# A nanobody interface on a Segatella copri glycosyltransferase

The binder covered a surface of a Segatella copri glycosyltransferase where strands rich in aromatic side chains met neighboring loops and several charged residues. It was a 118-residue nanobody, numbered here sequentially along its chain, as is the target. The structures and binding effects, however plausible, were computed and never measured.

Target sequence (possibly one domain of the enzyme): MEKKKEEVTELTDYKWFCFNGEPFMMYVSHDNAEHATTDFFDMNYNRLPLRMKDPNSDNPPAKPKEFEEMREYAKVLSRHIPFLRVDFYVISHKVYFGELTFFHNAGFCKVKPDKWNIKLGKLVKL

Starting nanobody: QVQLVESGGGLVQPGGSLRLSCVDSRSTFYSLISNWYRQAPGKERELVAALFGDVRTDYADSVKGRFTISRDNAKNTVYLQMRDLKPEDTAVYYCNLVEDPDDPESPWGQGTQVTVSS

Modelled complex:
């Protein structure tokens, strides 16, 4: 059929829920043109029986080699912050910082701090 | 087919208790973040309590020790148990459930009025 989505399939987006320096859940979405899936994992990479709007995958992703690296970054980034979602991208086995999502009185605020992007590398373009 | 419906407010004397309920009619069995806010006349809406992933809670300093947020996923209901109520707690209370933080639009319900007065 078609086989030329390797650039897209290599880009994996990992979202980490953290509370005051403590990551407690990570989730991964896989999106094709018609159907998206989302799977949730605890810090031991056990799949949690949780579901947002998108269904869980029949073939959930394996634990990335970069899992502990991301966890350590998430700990540092979330220290002294009540709630923080930290987004990482993994491209060809390299971790890139994506986005921070804060929660406060008025709702969510999204931030892409340039200094942290420089430290972790630039977001993938394509 | 929306939405959040808050209930359980009313007029109560100082020191009293109320339990607020928020019914979520959507098909999901969980929200990653469940919140209660309040807004007094002439003031900005403020976060009162938050529940993250059914595991972690955070409270405004002004209500810590007096209010408890909880969730019953089987009933799609979020609660705010309020004890030792004070006149300063008088406000309209709003529930807010966030399934996906990437959805910037989390609709508000109409709220439920809590009035603490002797």
């Amino acid at each position: 059929m078609e086989k030329k989505k390797e650039e897209v399939t290599e880009l994996t987006d990992y979202k980490w829920f953290c509370f005051n320096g403590e990551p407690f859940m990570m989730y991964v979405s896989h999106d094709n043109a018609e159907h998206a899936t989302t799977d949730f994992f605890d810090m031991n990479y056990n799949r949690l029986p949780l579901r947002m709007k998108d269904p869980n995958s029949d073939n959930p992703p394996a634990k990335p080699k970069e899992f502990e690296e991301m966890r350590e970054y998430a700990k540092v980034l979330s220290r002294h912050i009540p709630f923080l979602r930290v987004d990482f991208y993994v491209i060809s086995h390299k971790v890139y910082f994506g986005e921070l999502t804060f929660f406060h009185n008025a709702g969510f605020c999204k931030v892409k701090p340039d200094k942290w992007n420089i430290k972790l590398g630039k977001l993938v373009k394509l | 087919q929306v939405q959040l419906v808050e209930s359980g407010g009313g007029l109560v004397q100082p020191g009293g208790s109320l339990r607020l309920s928020c019914v979520d009619s959507r098909s999901t069995f969980y929200s990653l973040i469940s919140n209660w806010y309040r807004q007094a006349p002439g003031k900005e809406r403020e976060l009162v309590a938050a529940l993250f992933g059914d595991v972690r809670t955070d409270y405004a300093d002004s209500v810590k020790g007096r209010f408890t947020i909880s969730r019953d996923n089987a009933k799609n209901t979020v609660y705010l148990q309020m004890r030792d109520l004070k006149p300063e707690d008088t406000a309209v209370y709003y529930c807010n459930l966030v399934e996906d933080p990437d959805d910037p639009e989390s609709p508000w319900g109409q709220g439920t009025q809590v009035t603490v007065s002797s």

In the starting model, the nanobody's first binding loop, CDR1, lay against target F17, M52 and F83, among others. CDR2 covered target F19 and F24, while CDR3 reached target F108 and the basic R85. Each step made one or two replacements in the running best.

## CDR2 and CDR3 along the aromatic face

Step 1 replaced D with V at position 58, in CDR2, and the variant seemed in the prediction to bind about as strongly as the running best. Both side chains rested against target F19, and binder L47 lost a backbone hydrogen bond to target N105. Valine should suit an aromatic neighbor better than a carboxylate does, but no net benefit appeared and it was not kept.

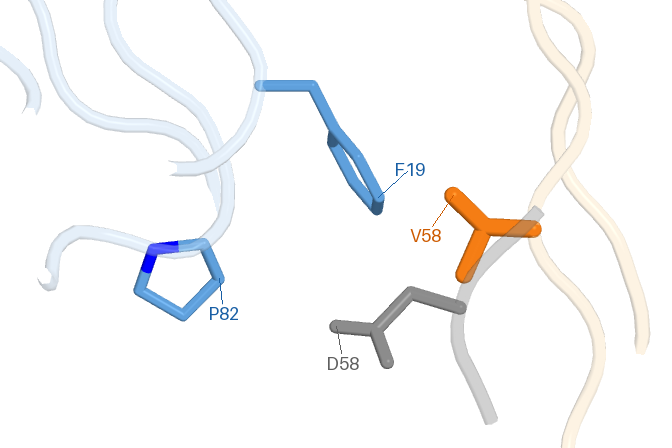
D to V at position 58 near target F19 and P82, with the old side chain gray, the new one orange and target residues blue. Throughout, dashed lines are the polar contacts of just the one model drawn; only those that persist from model to model count as bonds in the text.

With E to D at position 99, in CDR3, the modelled complex of step 2 seemed just as tightly bound. Glutamate had grazed target M52 and K53, whereas the shorter aspartate brushed only M52. The pose shifted, moving binder N35 and L47 off target F103 and bringing L47 against target A106. Glutamate was retained.

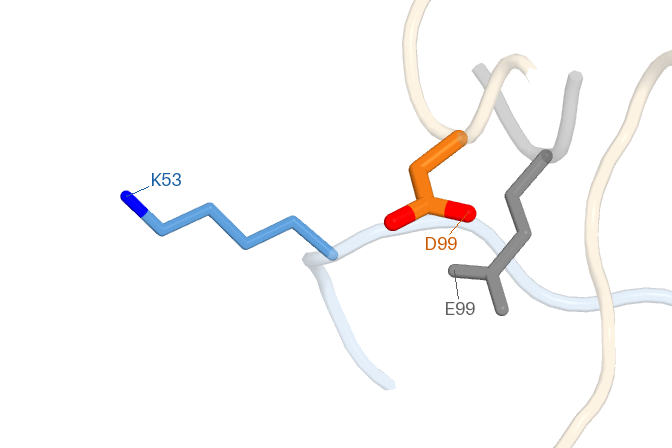
E to D at position 99, beside target K53.

Step 3 changed F to W at position 52, in CDR2, and the running best was predicted to be roughly matched as a binder. The larger ring stayed with target F24 and F83 but exchanged F103 for F17, while binder L32 left target Y27. This aromatic patch apparently accepted either ring, and phenylalanine stayed.

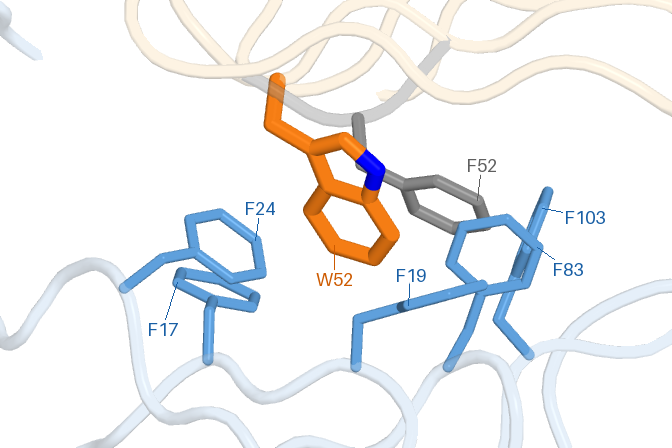
F to W at position 52, among target F17, F19, F24, F83 and F103.

Step 4 combined D to H at position 58 with E to P at position 105, in CDR3, and this binder was expected to outbind the running best. Histidine kept the contact with target F19, and proline lay against target F108 where glutamate had found no steady partner. Binder Y37 gained a hydrogen bond to the backbone of target F103, although some CDR1 contacts were lost. Exchanging acids for rings plausibly suited this aromatic surface, but neither replacement could be credited alone. Both were carried forward.

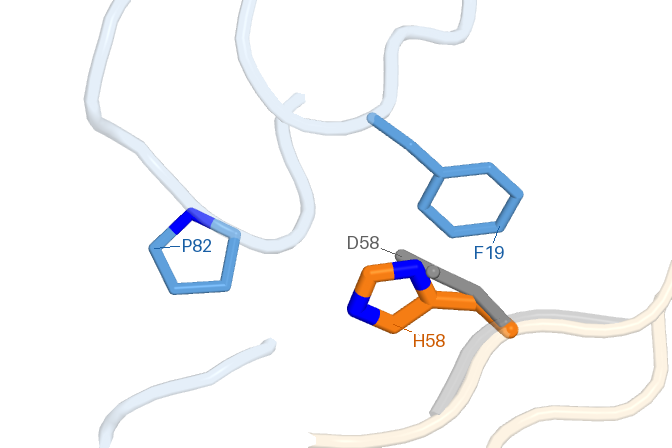
D to H at position 58 near target F19 and P82, with the old binder laid onto the new pose.

## CDR1 and the base of CDR2

For the step 5 variant, S to P at position 31 in CDR1, the interface was predicted to bind better. Neither residue made steady contact with the target, and the only new feature, binder D102 nearing the like-charged target D87, did not explain the gain. Proline restricts the backbone and may have steadied the loop bearing L32 and I33. It joined the running best.

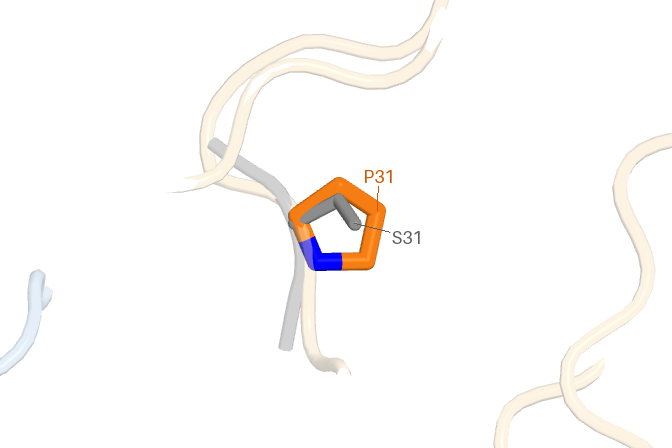
S to P at position 31, with no target residue close enough to be drawn.

Step 6 replaced A with F at position 50, in CDR2, and the modelled variant seemed to bind less strongly than the running best. Alanine had only skimmed target F19 and F83, whereas phenylalanine pressed against F83 and F103. However, binder I33 left target F17, and binder Y37 lost its hydrogen bond to target F103 and its contact with H104. The ring probably crowded its neighbors, and it was dropped.

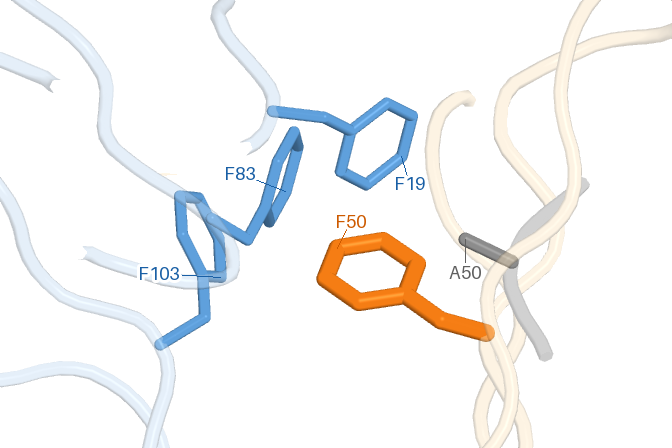
A to F at position 50, near target F19, F83 and F103.

## Polar side chains of CDR3 and CDR2

With D to S at position 100, in CDR3, the predicted complex of step 7 seemed far more loosely bound. Aspartate had rested against target M52, but serine had no steady partner. Binder P101 also left target F103, and the salt bridge from binder D103 to target K53 disappeared. These wider losses suggested that aspartate helped hold the loop in shape, and it was retained.

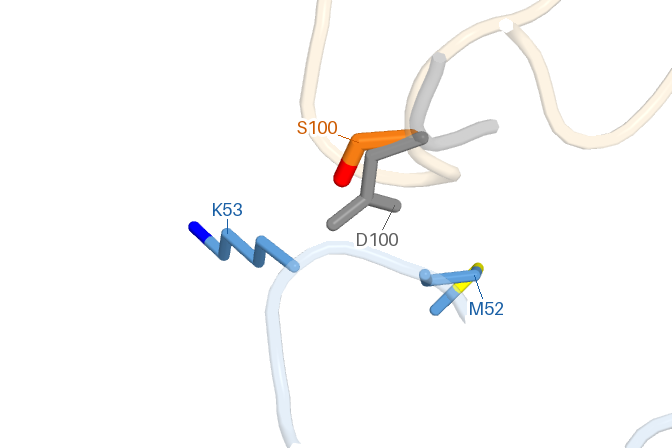
D to S at position 100, beside target M52 and K53.

Step 8 changed H to M at position 58, and the running best was predicted to remain the better binder. Methionine kept target F19 and also reached P82, while binder V55 lost target P49. Every residue tried here had touched F19, so that contact did not explain the difference. A flat ring may have fitted better than a flexible chain, and histidine stayed.

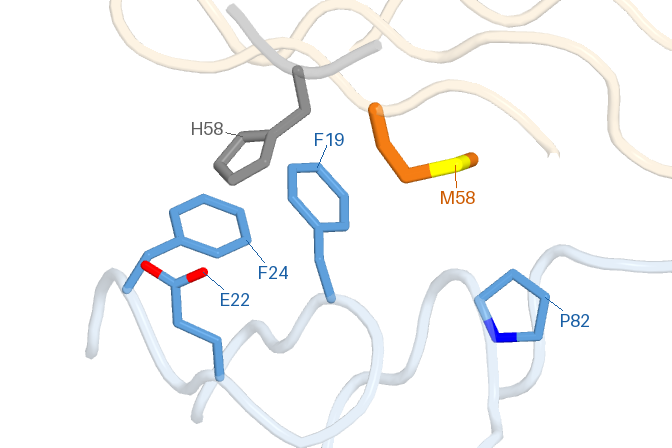
H to M at position 58, with target F19, E22, F24 and P82.

Step 9 paired R to Q at position 56, in CDR2, with D to Y at position 102, in CDR3, and this binder was expected to underperform the running best. Glutamine lay against target F24 and L48 but lacked arginine's salt bridge to target E22. Tyrosine hydrogen-bonded to target K15, whereas aspartate had formed salt bridges with K15 and R85. Binder D100 also left target M52. Lost charge pairing was a possible cause, but the effects could not be separated, and neither replacement was kept.

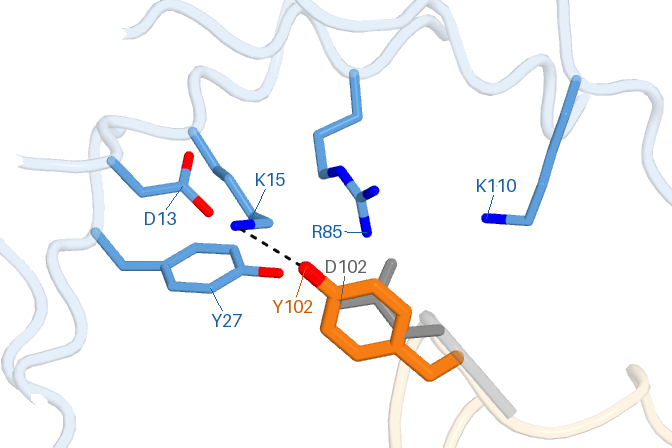
D to Y at position 102, with target D13, K15, Y27, R85 and K110.

## Around target F17, F19 and F24

For the step 10 variant, P to Y at position 101 in CDR3, the interface was computed to bind far worse. Proline had sat against target F17 and F103. Tyrosine met target Y27 and R85 instead, and binder D102 lost its salt bridge to R85. The compact proline probably both fitted the site and shaped the loop, so it remained in place.

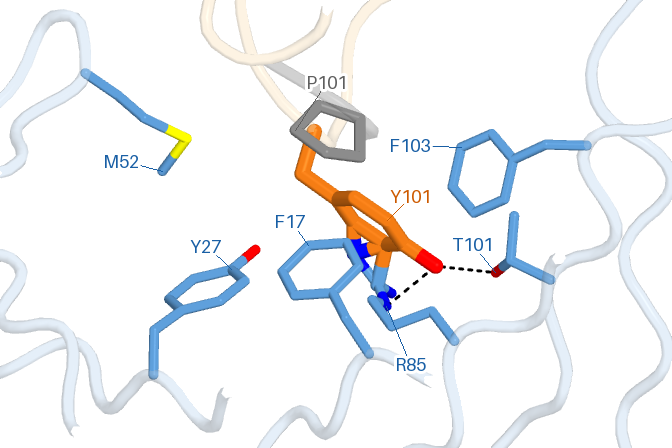
P to Y at position 101, among target F17, Y27, M52, R85, T101 and F103.

Step 11 replaced R with W at position 56, and the variant seemed in the prediction to bind more strongly than the running best. Tryptophan kept the contact with target F24 and gave up the salt bridge to E22. Binder V55 also lost target P49, and binder D103 lost target K53. A broad ring against F24 may have been worth more than those interactions. Tryptophan was carried forward.

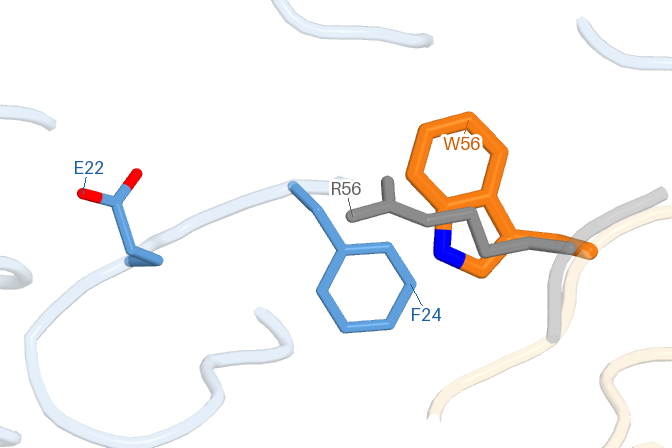
R to W at position 56, beside target E22 and F24.

With V to Y at position 55, in CDR2, and P to F at position 101, the modelled complex of step 12 seemed far more loosely bound. Y55 traded valine's contact with target L50 for F24, D42 and L48, hydrogen-bonding to the F24 backbone. F101 kept target F17 and F103 and added Y27. However, binder L32 and I33 both left F17, and Y37 lost its hydrogen bond to target F103. Bulk at position 101 was a plausible cause, given step 10, though Y55 may have contributed. Both were discarded.

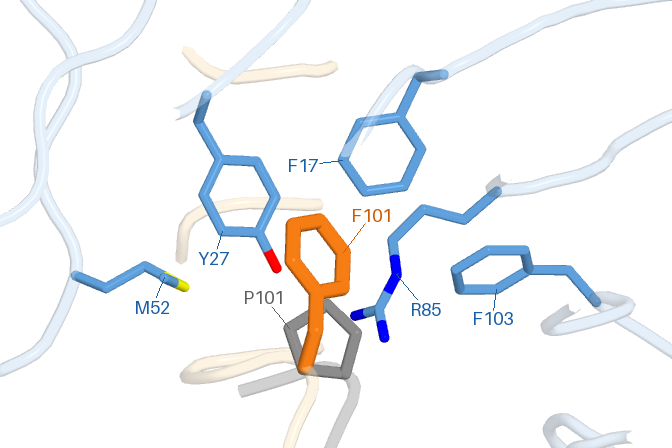
P to F at position 101, among target F17, Y27, M52, R85 and F103.

Step 13 made A to S at position 50 and G to S at position 53, both in CDR2, and the running best was predicted to stay the better binder. S50 touched target F19, as alanine now did, and S53 settled against target L50, which glycine had only grazed. Binder L47 lost target F19, and V98 lost target F108. Hydroxyl groups may have been poorly suited to these nonpolar neighbors, but neither replacement was tested alone, and neither was kept.

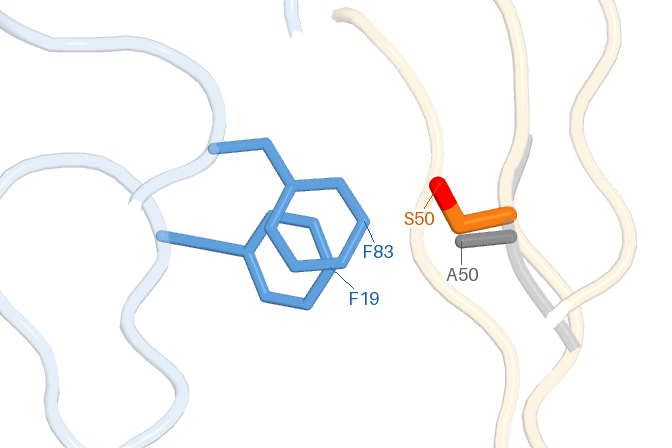
A to S at position 50, near target F19 and F83.

## Around target M52 and R85

Step 14 combined H to S at position 58 with D to H at position 100, and this binder was expected to fall far short of the running best. The original residues had touched target F19 and M52, respectively, but the variant could not be placed reliably, so its contacts were unknown. The result agreed with the sensitivity of position 100 in step 7 without isolating it. Both replacements were dropped.

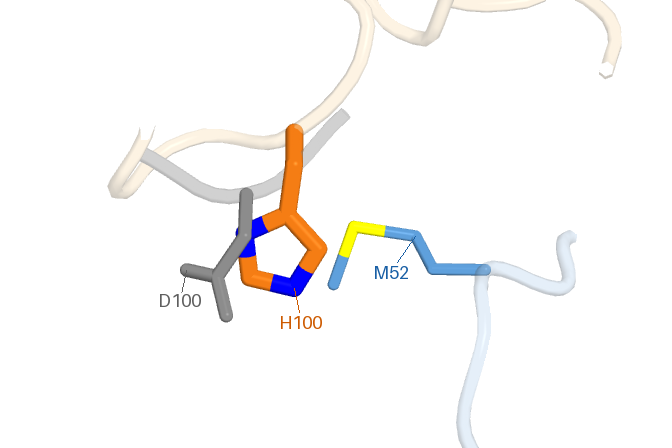
D to H at position 100 near target M52, in an uncertain pose.

For the step 15 variant, L to M at position 32 in CDR1, the interface was predicted to bind worse. Methionine kept leucine's contacts with target F17, F40 and M52 and added Y27, so the contacts offered no explanation. The branched, less flexible leucine may have filled this hydrophobic site at lower cost, and it stayed.

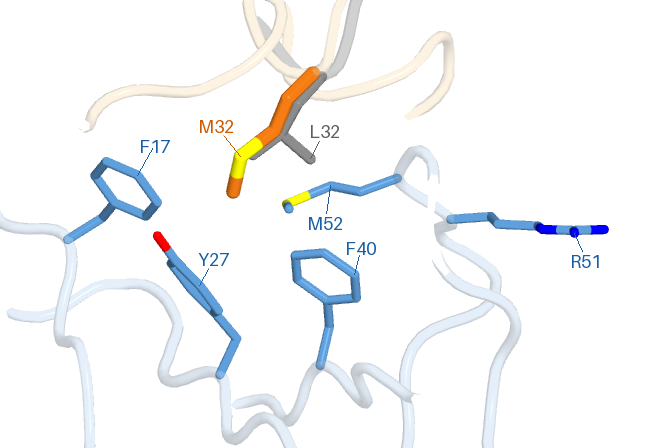
L to M at position 32, among target F17, Y27, F40, R51 and M52.

Step 16 made D to Y at position 102 on its own, and the modelled variant seemed to bind far less strongly than the running best. Aspartate had formed a salt bridge with target R85, despite the nearby target acids D87 and E99. Tyrosine made no steady contact, and binder V98, D100 and P101 lost target F108, M52 and F17, respectively. Together with step 9, this suggested that the acid anchored CDR3, and it was retained.

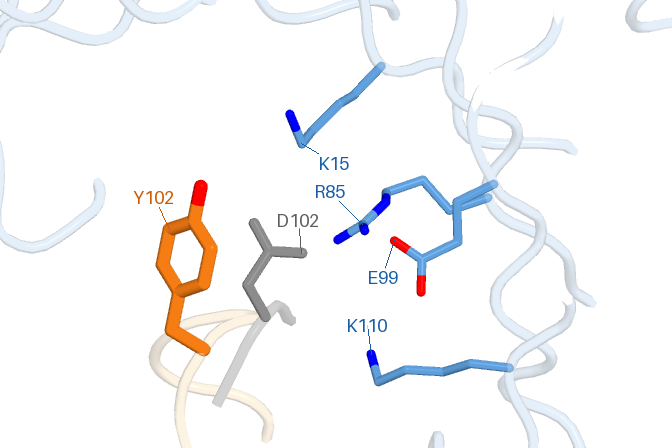
D to Y at position 102, with target K15, R85, E99 and K110.

## The interface as a whole

The best design overall carried S to P at position 31, R to W at position 56, D to H at position 58 and E to P at position 105. It was predicted to bind far better than the starting nanobody, with a confidently modelled interface.

Final nanobody: QVQLVESGGGLVQPGGSLRLSCVDSRSTFYPLISNWYRQAPGKERELVAALFGDVWTHYADSVKGRFTISRDNAKNTVYLQMRDLKPEDTAVYYCNLVEDPDDPPSPWGQGTQVTVSS

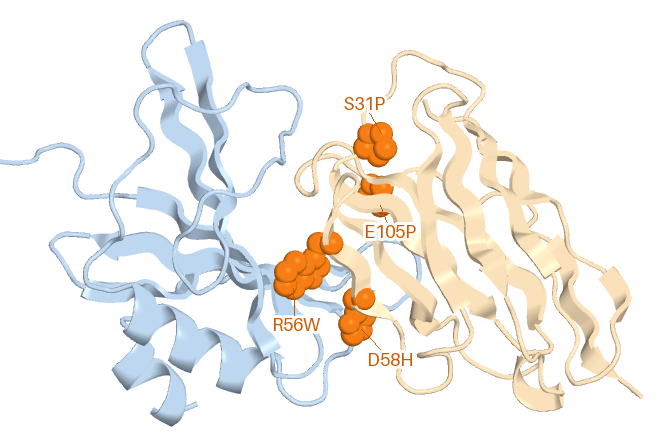
The whole final complex, with the target pale blue, the binder pale orange and side chains that differ from the start as orange spheres.

The predictions favored close nonpolar coverage of the target's aromatic face. Binder L32, I33 and P101 covered target F17, while an aromatic residue at position 52 spanned target F24 and F83. Tryptophan was preferred to arginine at position 56, beside target F24. Histidine at position 58, on target F19, and proline at position 105, on target F108, were favored as a pair. Proline was also preferred at position 31, without touching the target.

The models further favored Y37 hydrogen-bonded to the target F103 backbone, aspartate at position 100 against target M52, and an acid at position 102 facing target R85. They argued against aromatic bulk at positions 50, 101 and 102, and against methionine at positions 32 and 58. Extra contacts from a larger side chain were no guide to predicted binding, especially when neighboring residues lost theirs.